Editing an antibody Fv against a Pseudomonas DUF3077 protein

The starting design is an antibody Fv whose binding loops lie across a mostly helical surface of a DUF3077 domain-containing protein from Pseudomonas. Every structure and binding effect described here is a computer prediction, with no measurement behind it.

Target sequence: MPLAPLDEQLRTTLHDASLNNQVACITLVSAAQKIDDEELCEALFRTVAILRSDAERLAALAREASRGRIRRKP

Starting design: VH: QVQLKESGPDLVQPSQTLSLTCTVSGFSVSDHAMHWVRQPPGKGLEWVGTLKITGTTYYNSALKSRLSISRDTSKNQVFLKLSSLETEDTAMYYCTRFEIPDFFNYEEDYWGQGTSVTVSS VL: DIQMTQTTSSLSASLGDRVTFSCRASQDIYNRLNWYQQKPDGTVKLLIFYTKDLQSGVPSRFSGSGSGTDYSLTIANLEQEDFATYFCQQGRPSRSTFGSGTKLEIK

A model of the two together, with the target as the first chain:
Amino acid sequence: MPLAPLDEQLRTTLHDASLNNQVACITLVSAAQKIDDEELCEALFRTVAILRSDAERLAALAREASRGRIRRKP
Amino acid sequence: QVQLKESGPDLVQPSQTLSLTCTVSGFSVSDHAMHWVRQPPGKGLEWVGTLKITGTTYYNSALKSRLSISRDTSKNQVFLKLSSLETEDTAMYYCTRFEIPDFFNYEEDYWGQGTSVTVSS
Amino acid sequence: DIQMTQTTSSLSASLGDRVTFSCRASQDIYNRLNWYQQKPDGTVKLLIFYTKDLQSGVPSRFSGSGSGTDYSLTIANLEQEDFATYFCQQGRPSRSTFGSGTKLEIK
Repeated sequence: MPLAPLDEQLRTTLHDASLNNQVACITLVSAAQKIDDEELCEALFRTVAILRSDAERLAALAREASRGRIRRKP
Repeated sequence: QVQLKESGPDLVQPSQTLSLTCTVSGFSVSDHAMHWVRQPPGKGLEWVGTLKITGTTYYNSALKSRLSISRDTSKNQVFLKLSSLETEDTAMYYCTRFEIPDFFNYEEDYWGQGTSVTVSS
Repeated sequence: DIQMTQTTSSLSASLGDRVTFSCRASQDIYNRLNWYQQKPDGTVKLLIFYTKDLQSGVPSRFSGSGSGTDYSLTIANLEQEDFATYFCQQGRPSRSTFGSGTKLEIK
């Protein structure tokens, strides 16, 4: 069955947030490889680790929403 | 076709300087971090050092005082010099390209076949 | 430098077994952990990157897990080709380091 409009909006918001984090990871890794500041480079890689974890969690929540397991209250 | 080929002397004496060359085809050595990794006989892999895209070098702290890594982008080559050789420097030496993976796809690692170096009096 | 410790130097196992390799980092490496296979002929192959992601062409019987400083590689249903030496590597390009390796031998 298709999701109610609010539940579809939730699903797509979670999905898009996950994708945005993935794109950010790609950009940050590229930047970290091109700079020489070792301390900043380490901070960028730590940020990438957080964003990868969040992207995985958001994608999982989007799948739960697509299955109707998470709903928005009208 | 990506190829990395290490070359240099196979037998050297203690206190001498080891000079190895990695000749690369299929990509530019200025576009990727390039690494040297060694493996003593019967032992594990040991990272020797890295030449970053920017030209900055990072070295294994145990080797740093004796180590120099450089490149010649016009010949597409990477070099390793290790001075004050000891018998413990006996190893297979590899030139390699590896990257931190992105979230979806890891760029392929490329490893040379390795060159055997024996440090013996 | 970040030290990568593989305390077990060798494991013995039979075809069809499940084995697990351990790797510990001296500090948090934020899941930037790779696993490599080295065959007896010296050939080195990347198996797993970023803790758990399988490199293209690697069979699904290989899996990785871990976080922080503690990481594991598991091979299910061992096949003849899996008897090799396994290395972990922390994945920073400028200061990468390897574990000493664990050799998997046929029992």

Numbering runs sequentially along each chain rather than following an antibody scheme. Antibody residues are labelled heavy or light, and all others belong to the target.

In CDR-H2, heavy K52, T54, T56 and Y58 gather around the target's short loop at I35 and D36. CDR-H3 reaches Q33 and nonpolar side chains such as I26 and F45. The light chain supplies salt bridges, pairing light R32 and R92 with E42, light R95 with E38, light K52 with E56, and light D53 with target R52. Each mutant is compared with the working design, the best one found up to that point.

The first mutant is light Y30→E/R32→I. Light Y30 rests against R46, while light R32 pairs with E42 and lies against F45. The mutant is expected to be a weaker binder and is set aside. It cannot be placed reliably on the target, so its contacts are unknown. Removing a positive charge and adding a negative one near acidic E42 may be unfavorable.

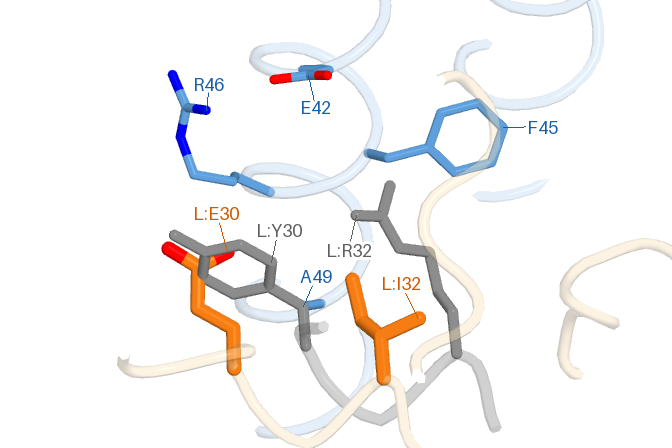
Light Y30→E/R32→I near target E42, F45, R46 and A49, with old side chains in gray, new ones in orange and target residues in blue. In every panel, a dashed line is a polar contact in that particular model; the text follows the consensus of the predictions, so the two can differ.

Light K52→R/R92→Y changes residues that form salt bridges with E56 and E42, respectively. A stronger binder is expected, and this becomes the working design. Light R52 keeps the bridge to E56, while light Y92 gives up the one to E42 and only grazes F45. These contacts do not explain the gain or show which edit provides it.

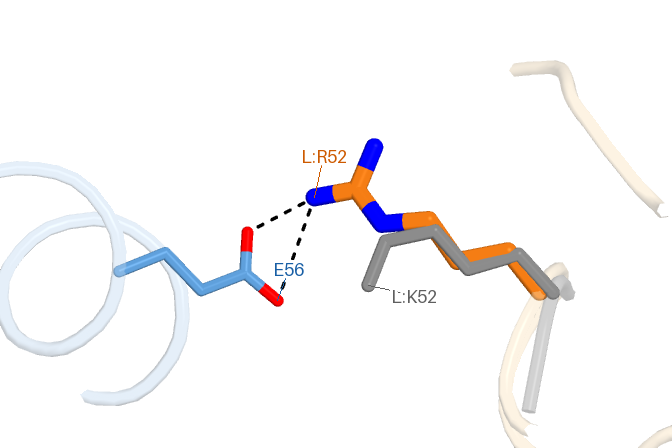
Light K52→R beside target E56.

Heavy F98→E replaces a CDR-H3 residue with no steady target contact. The mutant is expected to bind more strongly, so the edit is kept. Heavy E98 forms a hydrogen bond with Q33, whose amide can donate to a carboxylate, and this probably helps. Nearby, heavy P101 settles against V29, and heavy K52 trades its D36 salt bridge for a hydrogen bond to the A32 backbone.

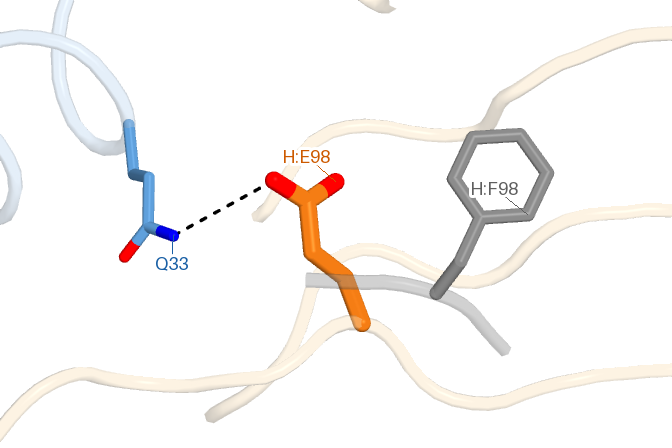
Heavy F98→E beside target Q33.

Heavy F103→L alters a ring that now rests on I26. Expected binding is about the same, and the working design stands. The leucine touches V23 instead, while light P93 loses contact with C41. One nonpolar contact seems able to stand in for another here.

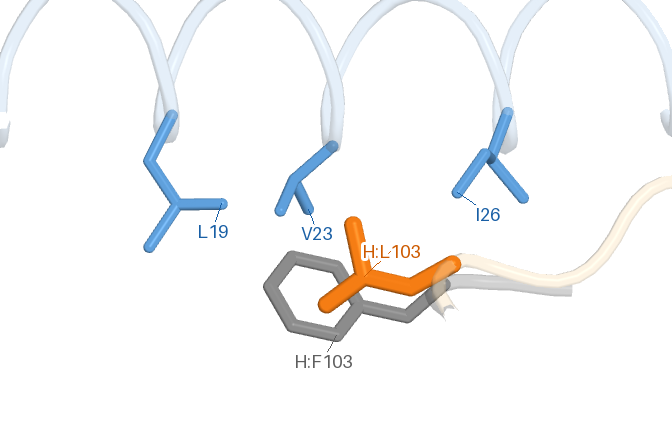
Heavy F103→L near target L19, V23 and I26.

The mutant heavy F103→I/light R95→T changes that same ring on I26 along with the arginine paired with E38. It is expected to be a weaker binder and is dropped. Heavy I103 still meets I26, but light T95 makes no steady contact, and heavy K52 loses its bond to A32. The missing salt bridge is the likelier cause, although the edits are not separated.

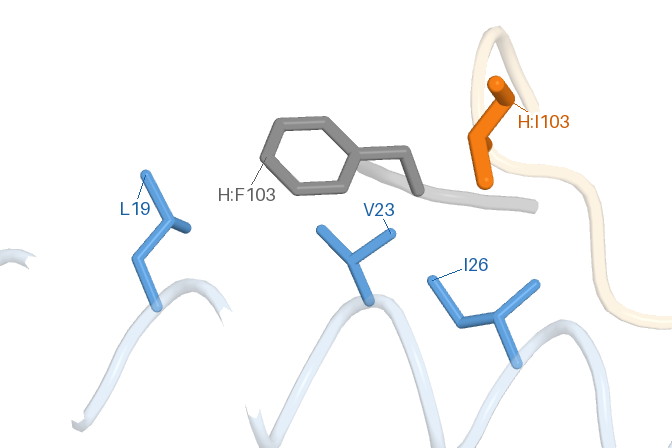
Heavy F103→I near target L19, V23 and I26.

Light Y92→N replaces a tyrosine that by now lies against both E42 and F45. The prediction is a weaker binder, so the tyrosine stays. Asparagine forms a hydrogen bond with E42 but no longer covers F45, and neighboring light P93 loses C41 and E42. Heavy K52 also swaps its A32 bond back for the D36 bridge. A small polar group apparently cannot replace the ring's broad contact.

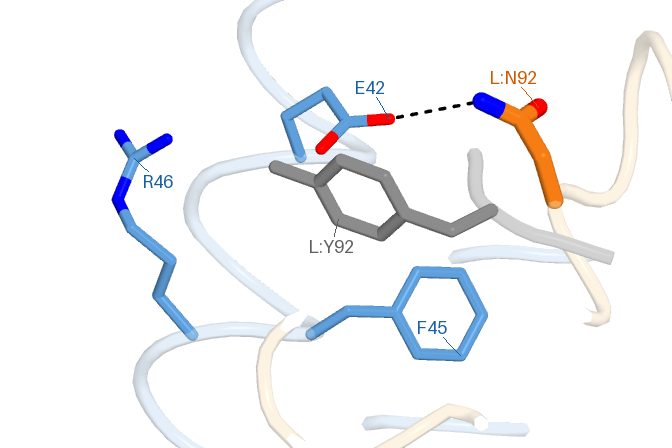
Light Y92→N near target E42, F45 and R46.

In heavy E99→G/light Y50→A, the glutamate bonds to Q33 through the backbone and the tyrosine leans on V48. This mutant is expected to be a stronger binder, and both edits are carried forward. Heavy G99 preserves the backbone bond, which needs no side chain, and light A50 gains a backbone hydrogen bond with target R52. Trimming the side chains may let the loops sit more comfortably, though neither edit can be credited alone.

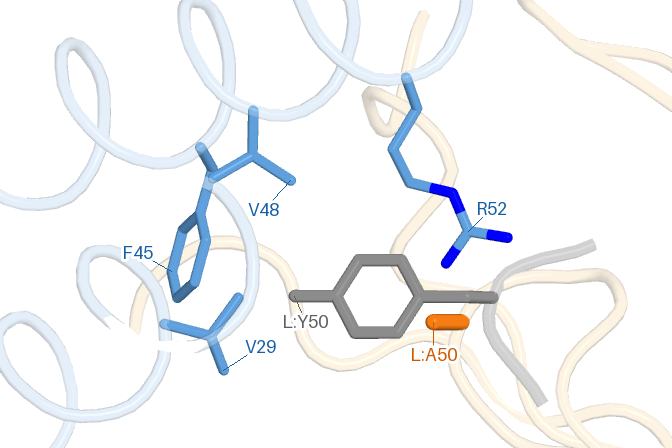
Light Y50→A near target V29, F45, V48 and R52.

Next comes heavy I53→L/light Y92→L. Heavy I53 touches Q33, and light Y92 now adds a hydrogen bond with R46 to its contacts with E42 and F45. A much weaker binder is expected, and the pair is discarded. Heavy L53 reaches Q33 and K34, but light L92 retains only F45, and light Y30 and P93 also lose contacts. Leucine's shorter reach and lack of a hydroxyl plausibly contribute.

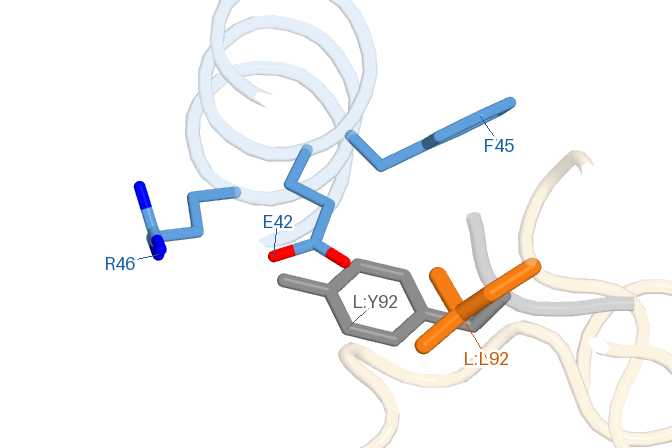
Light Y92→L near target E42, F45 and R46.

Heavy P101→I/light Y92→R removes the proline on V29 and the tyrosine spanning E42, F45 and R46. It too is expected to bind far more weakly and is not kept. Light R92 recovers its original E42 salt bridge but misses F45, while heavy I101 only brushes I26, S30 and Q33. Losing the ring could be costly, as could losing proline's restraint on CDR-H3.

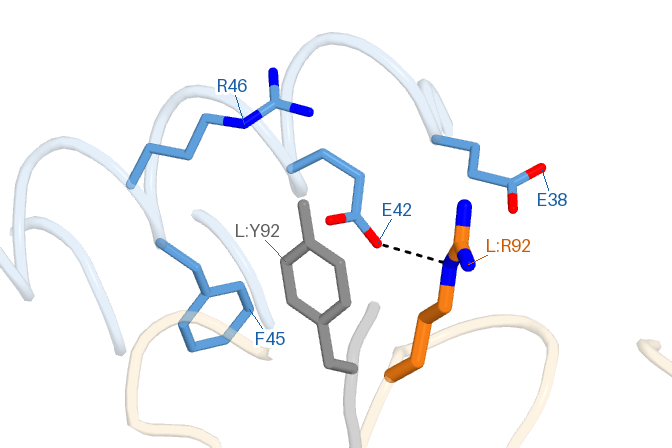
Light Y92→R near target E38, E42, F45 and R46.

Light G91→D/S94→I edits a glycine with no steady contact and a serine that touches E38. The result is expected to be a stronger binder and becomes the working design. Light I94 lies against both E38 and C41, and light P93 also meets C41, while heavy K52 replaces heavy I53 against Q33. Added nonpolar contact around C41 is a reasonable explanation. Light D91 makes no steady contact, but it could act indirectly.

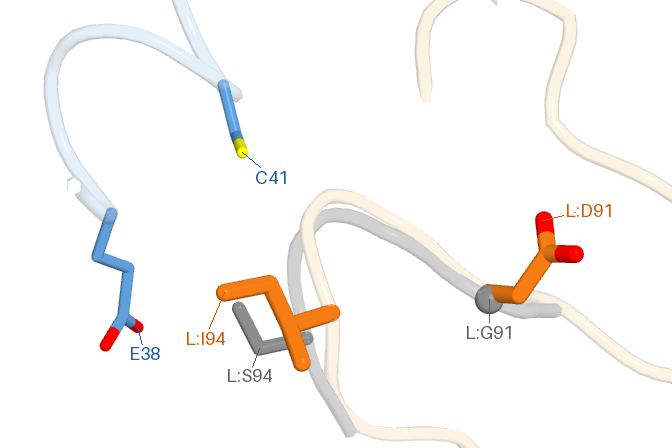
Light G91→D/S94→I near target E38 and C41.

In heavy I100→V/light Y92→I, the isoleucine just grazes Q33, whereas the tyrosine engages E42, F45 and R46. Expected binding is much weaker, and the mutant is rejected. Heavy V100 grazes Q33 as before, but light I92 has no steady hold on the target. That contrast points toward the lost tyrosine.

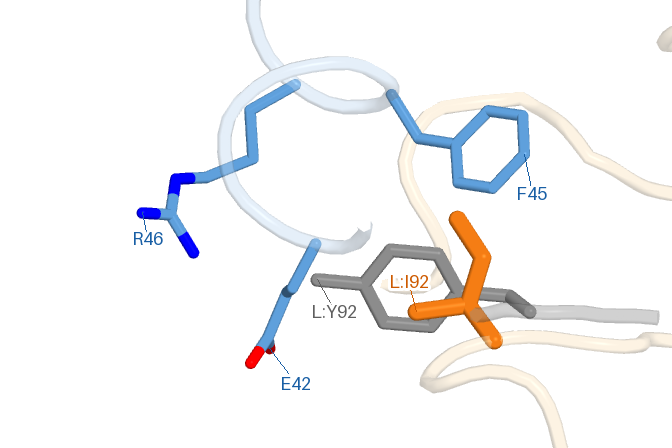
Light Y92→I near target E42, F45 and R46.

Heavy I53→F/light Y92→W replaces a residue in faint contact with Q33 and K34, together with the same tyrosine. The model predicts a far weaker binder, leaving the working design unchanged. Heavy F53 rests on K34, and light W92 covers E42 and F45 without bonding to R46. An aromatic ring alone may not suffice, though the bulkier heavy residue could also be responsible.

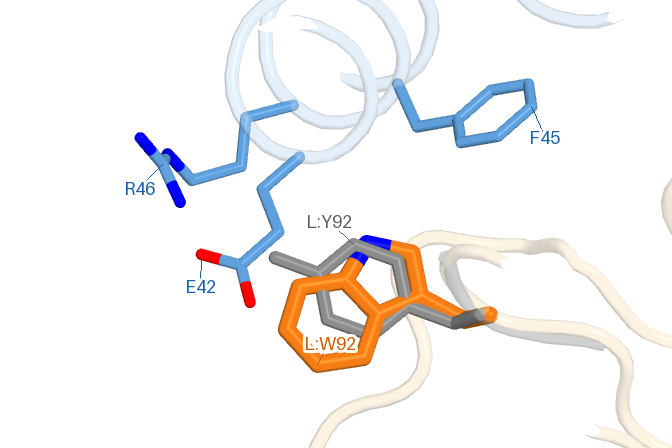
Light Y92→W near target E42, F45 and R46.

Heavy I100→G/light R52→S removes the side chain grazing Q33 and an arginine that pairs with E56 but sits close to the like charge of target R52. The mutant is expected to bind about equally well and is not adopted. Light S52 forms a hydrogen bond with target R52, and heavy D102 gains a salt bridge with K34. These gains, with relief from repulsion, may offset the lost E56 bridge.

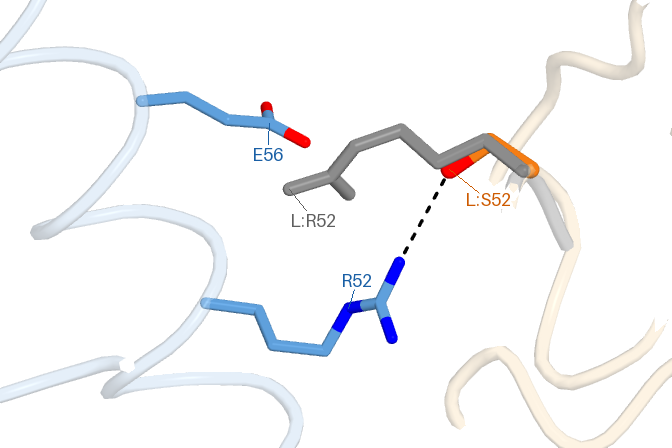
Light R52→S near target R52 and E56.

Light R32→L/R52→I replaces the arginines lying against F45 and paired with E56, respectively. A far weaker binder is expected, so both arginines remain. No dependable bound arrangement emerges. Nonpolar side chains may suit these charged surroundings poorly, but there are no contacts to confirm it.

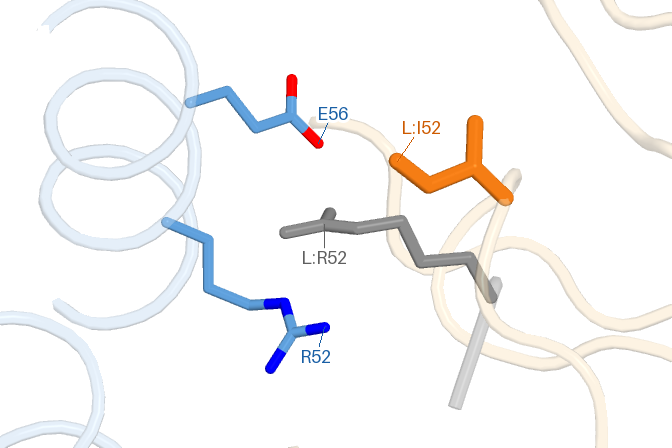
Light R52→I near target R52 and E56.

The mutant heavy F103→N/light A50→M changes the ring on I26 and the alanine with a backbone bond to target R52. It is expected to be neither stronger nor weaker, and is passed over. Heavy N103 only skims I26, while light M50 keeps the backbone bond and also lies along target R52. Both positions may be tolerant, or a loss and a gain may cancel.

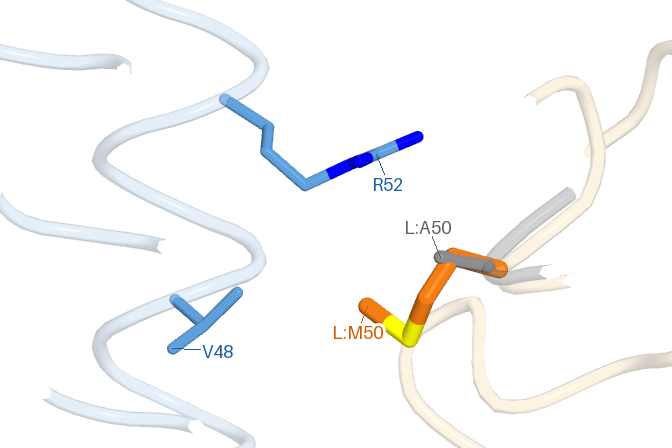
Light A50→M near target V48 and R52.

In heavy I53→Y/light I94→L, the heavy isoleucine grazes Q33 and K34, and the light one touches E38 and C41. This pair is expected to make a weaker binder and is dropped. Heavy Y53 leans on K34, while light L94 keeps E38 but loses C41. Isoleucine's branching may fit that spot better, although the heavy edit could share the cost.

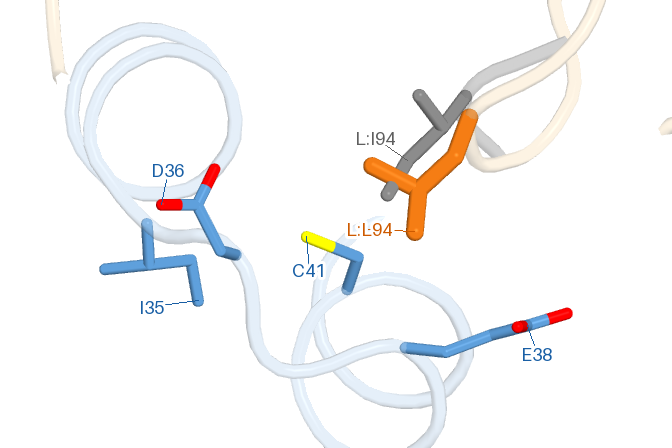
Light I94→L near target I35, D36, E38 and C41.

Heavy K52→I/light R52→Y replaces the arginine paired with E56 and a lysine that touches Q33 and bonds to the backbone of A32 and I35. The mutant is expected to be a much weaker binder and is discarded. Its position on the target is uncertain. Isoleucine cannot donate side-chain hydrogen bonds to backbone carbonyls as lysine does, which is one possible cause.

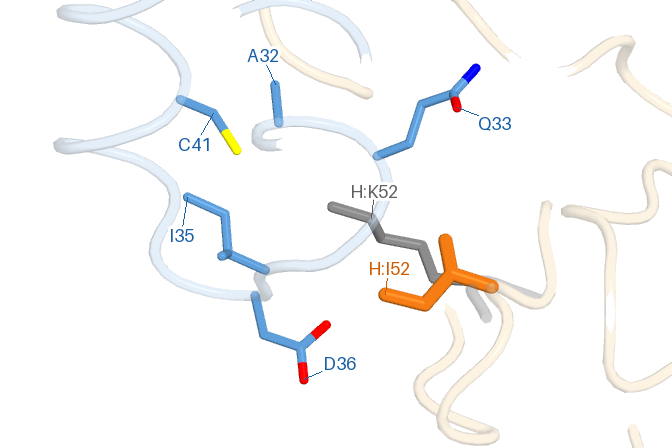
Heavy K52→I, laid onto the earlier design's pose, near target A32, Q33, I35, D36 and C41.

Heavy F103→P again changes the ring resting on I26. Essentially no change in binding is expected, and the phenylalanine is retained. Proline keeps the I26 contact, and heavy D102 joins it there, suggesting that this position needs no aromatic ring.

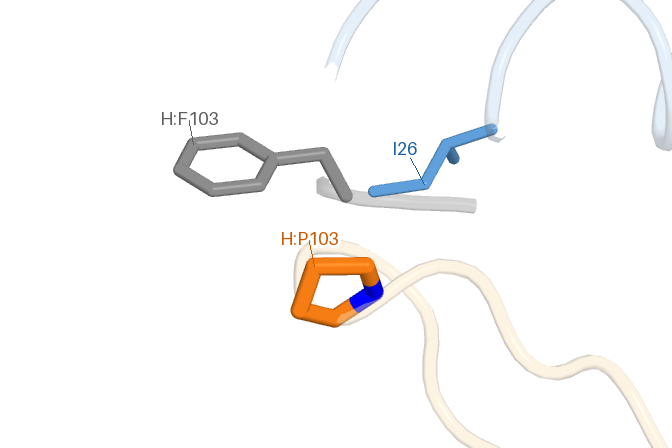
Heavy F103→P beside target I26.

The best design overall carries heavy F98→E/E99→G and light Y50→A/K52→R/G91→D/R92→Y/S94→I. It is expected to be a far stronger binder than the start, and its interface is modelled with confidence.

Final design: VH: QVQLKESGPDLVQPSQTLSLTCTVSGFSVSDHAMHWVRQPPGKGLEWVGTLKITGTTYYNSALKSRLSISRDTSKNQVFLKLSSLETEDTAMYYCTREGIPDFFNYEEDYWGQGTSVTVSS VL: DIQMTQTTSSLSASLGDRVTFSCRASQDIYNRLNWYQQKPDGTVKLLIFATRDLQSGVPSRFSGSGSGTDYSLTIANLEQEDFATYFCQQDYPIRSTFGSGTKLEIK

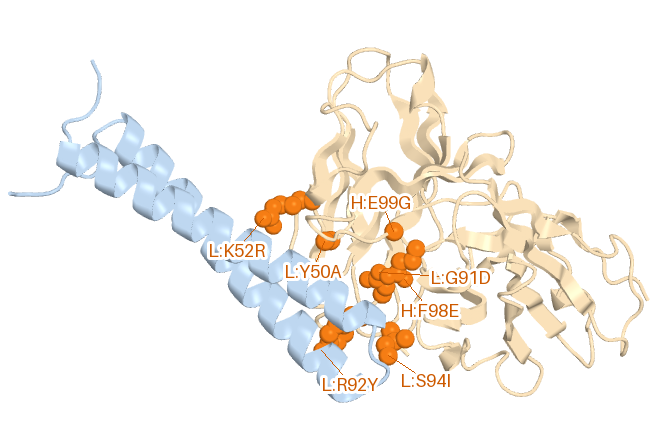
The final complex, with the target in pale blue, the Fv in pale orange and side chains that differ from the start as orange spheres.

Against this target, the predictions favor close CDR-L3 contact along the helix from E38 to R46. Tyrosine at light 92 covers E42 and F45 and bonds to R46, and every mutant replacing it is expected to bind more weakly, though only asparagine is tried alone. Beside it, proline at light 93 and isoleucine at light 94 cover C41, and arginine at light 95 pairs with E38.

From A32 to D36, the favored partners are polar: lysine at heavy 52 for the backbone, hydroxyls at heavy 54, 56 and 58 for D36, and glutamate at heavy 98 for Q33. Heavy P101 supplies a compact nonpolar contact with V29. Backbone bonds at heavy 99 and light 50 need no large side chain, and heavy 103 tolerates several shapes. Light D53 pairs with target R52, and light R52 with E56, although the latter bridge appears replaceable.

The predictions argue against giving up light Y92 and, less firmly because the edits come in pairs, against removing light R95 or heavy P101, putting large rings at heavy 53, or placing nonpolar side chains at light 32, light 52 or heavy 52.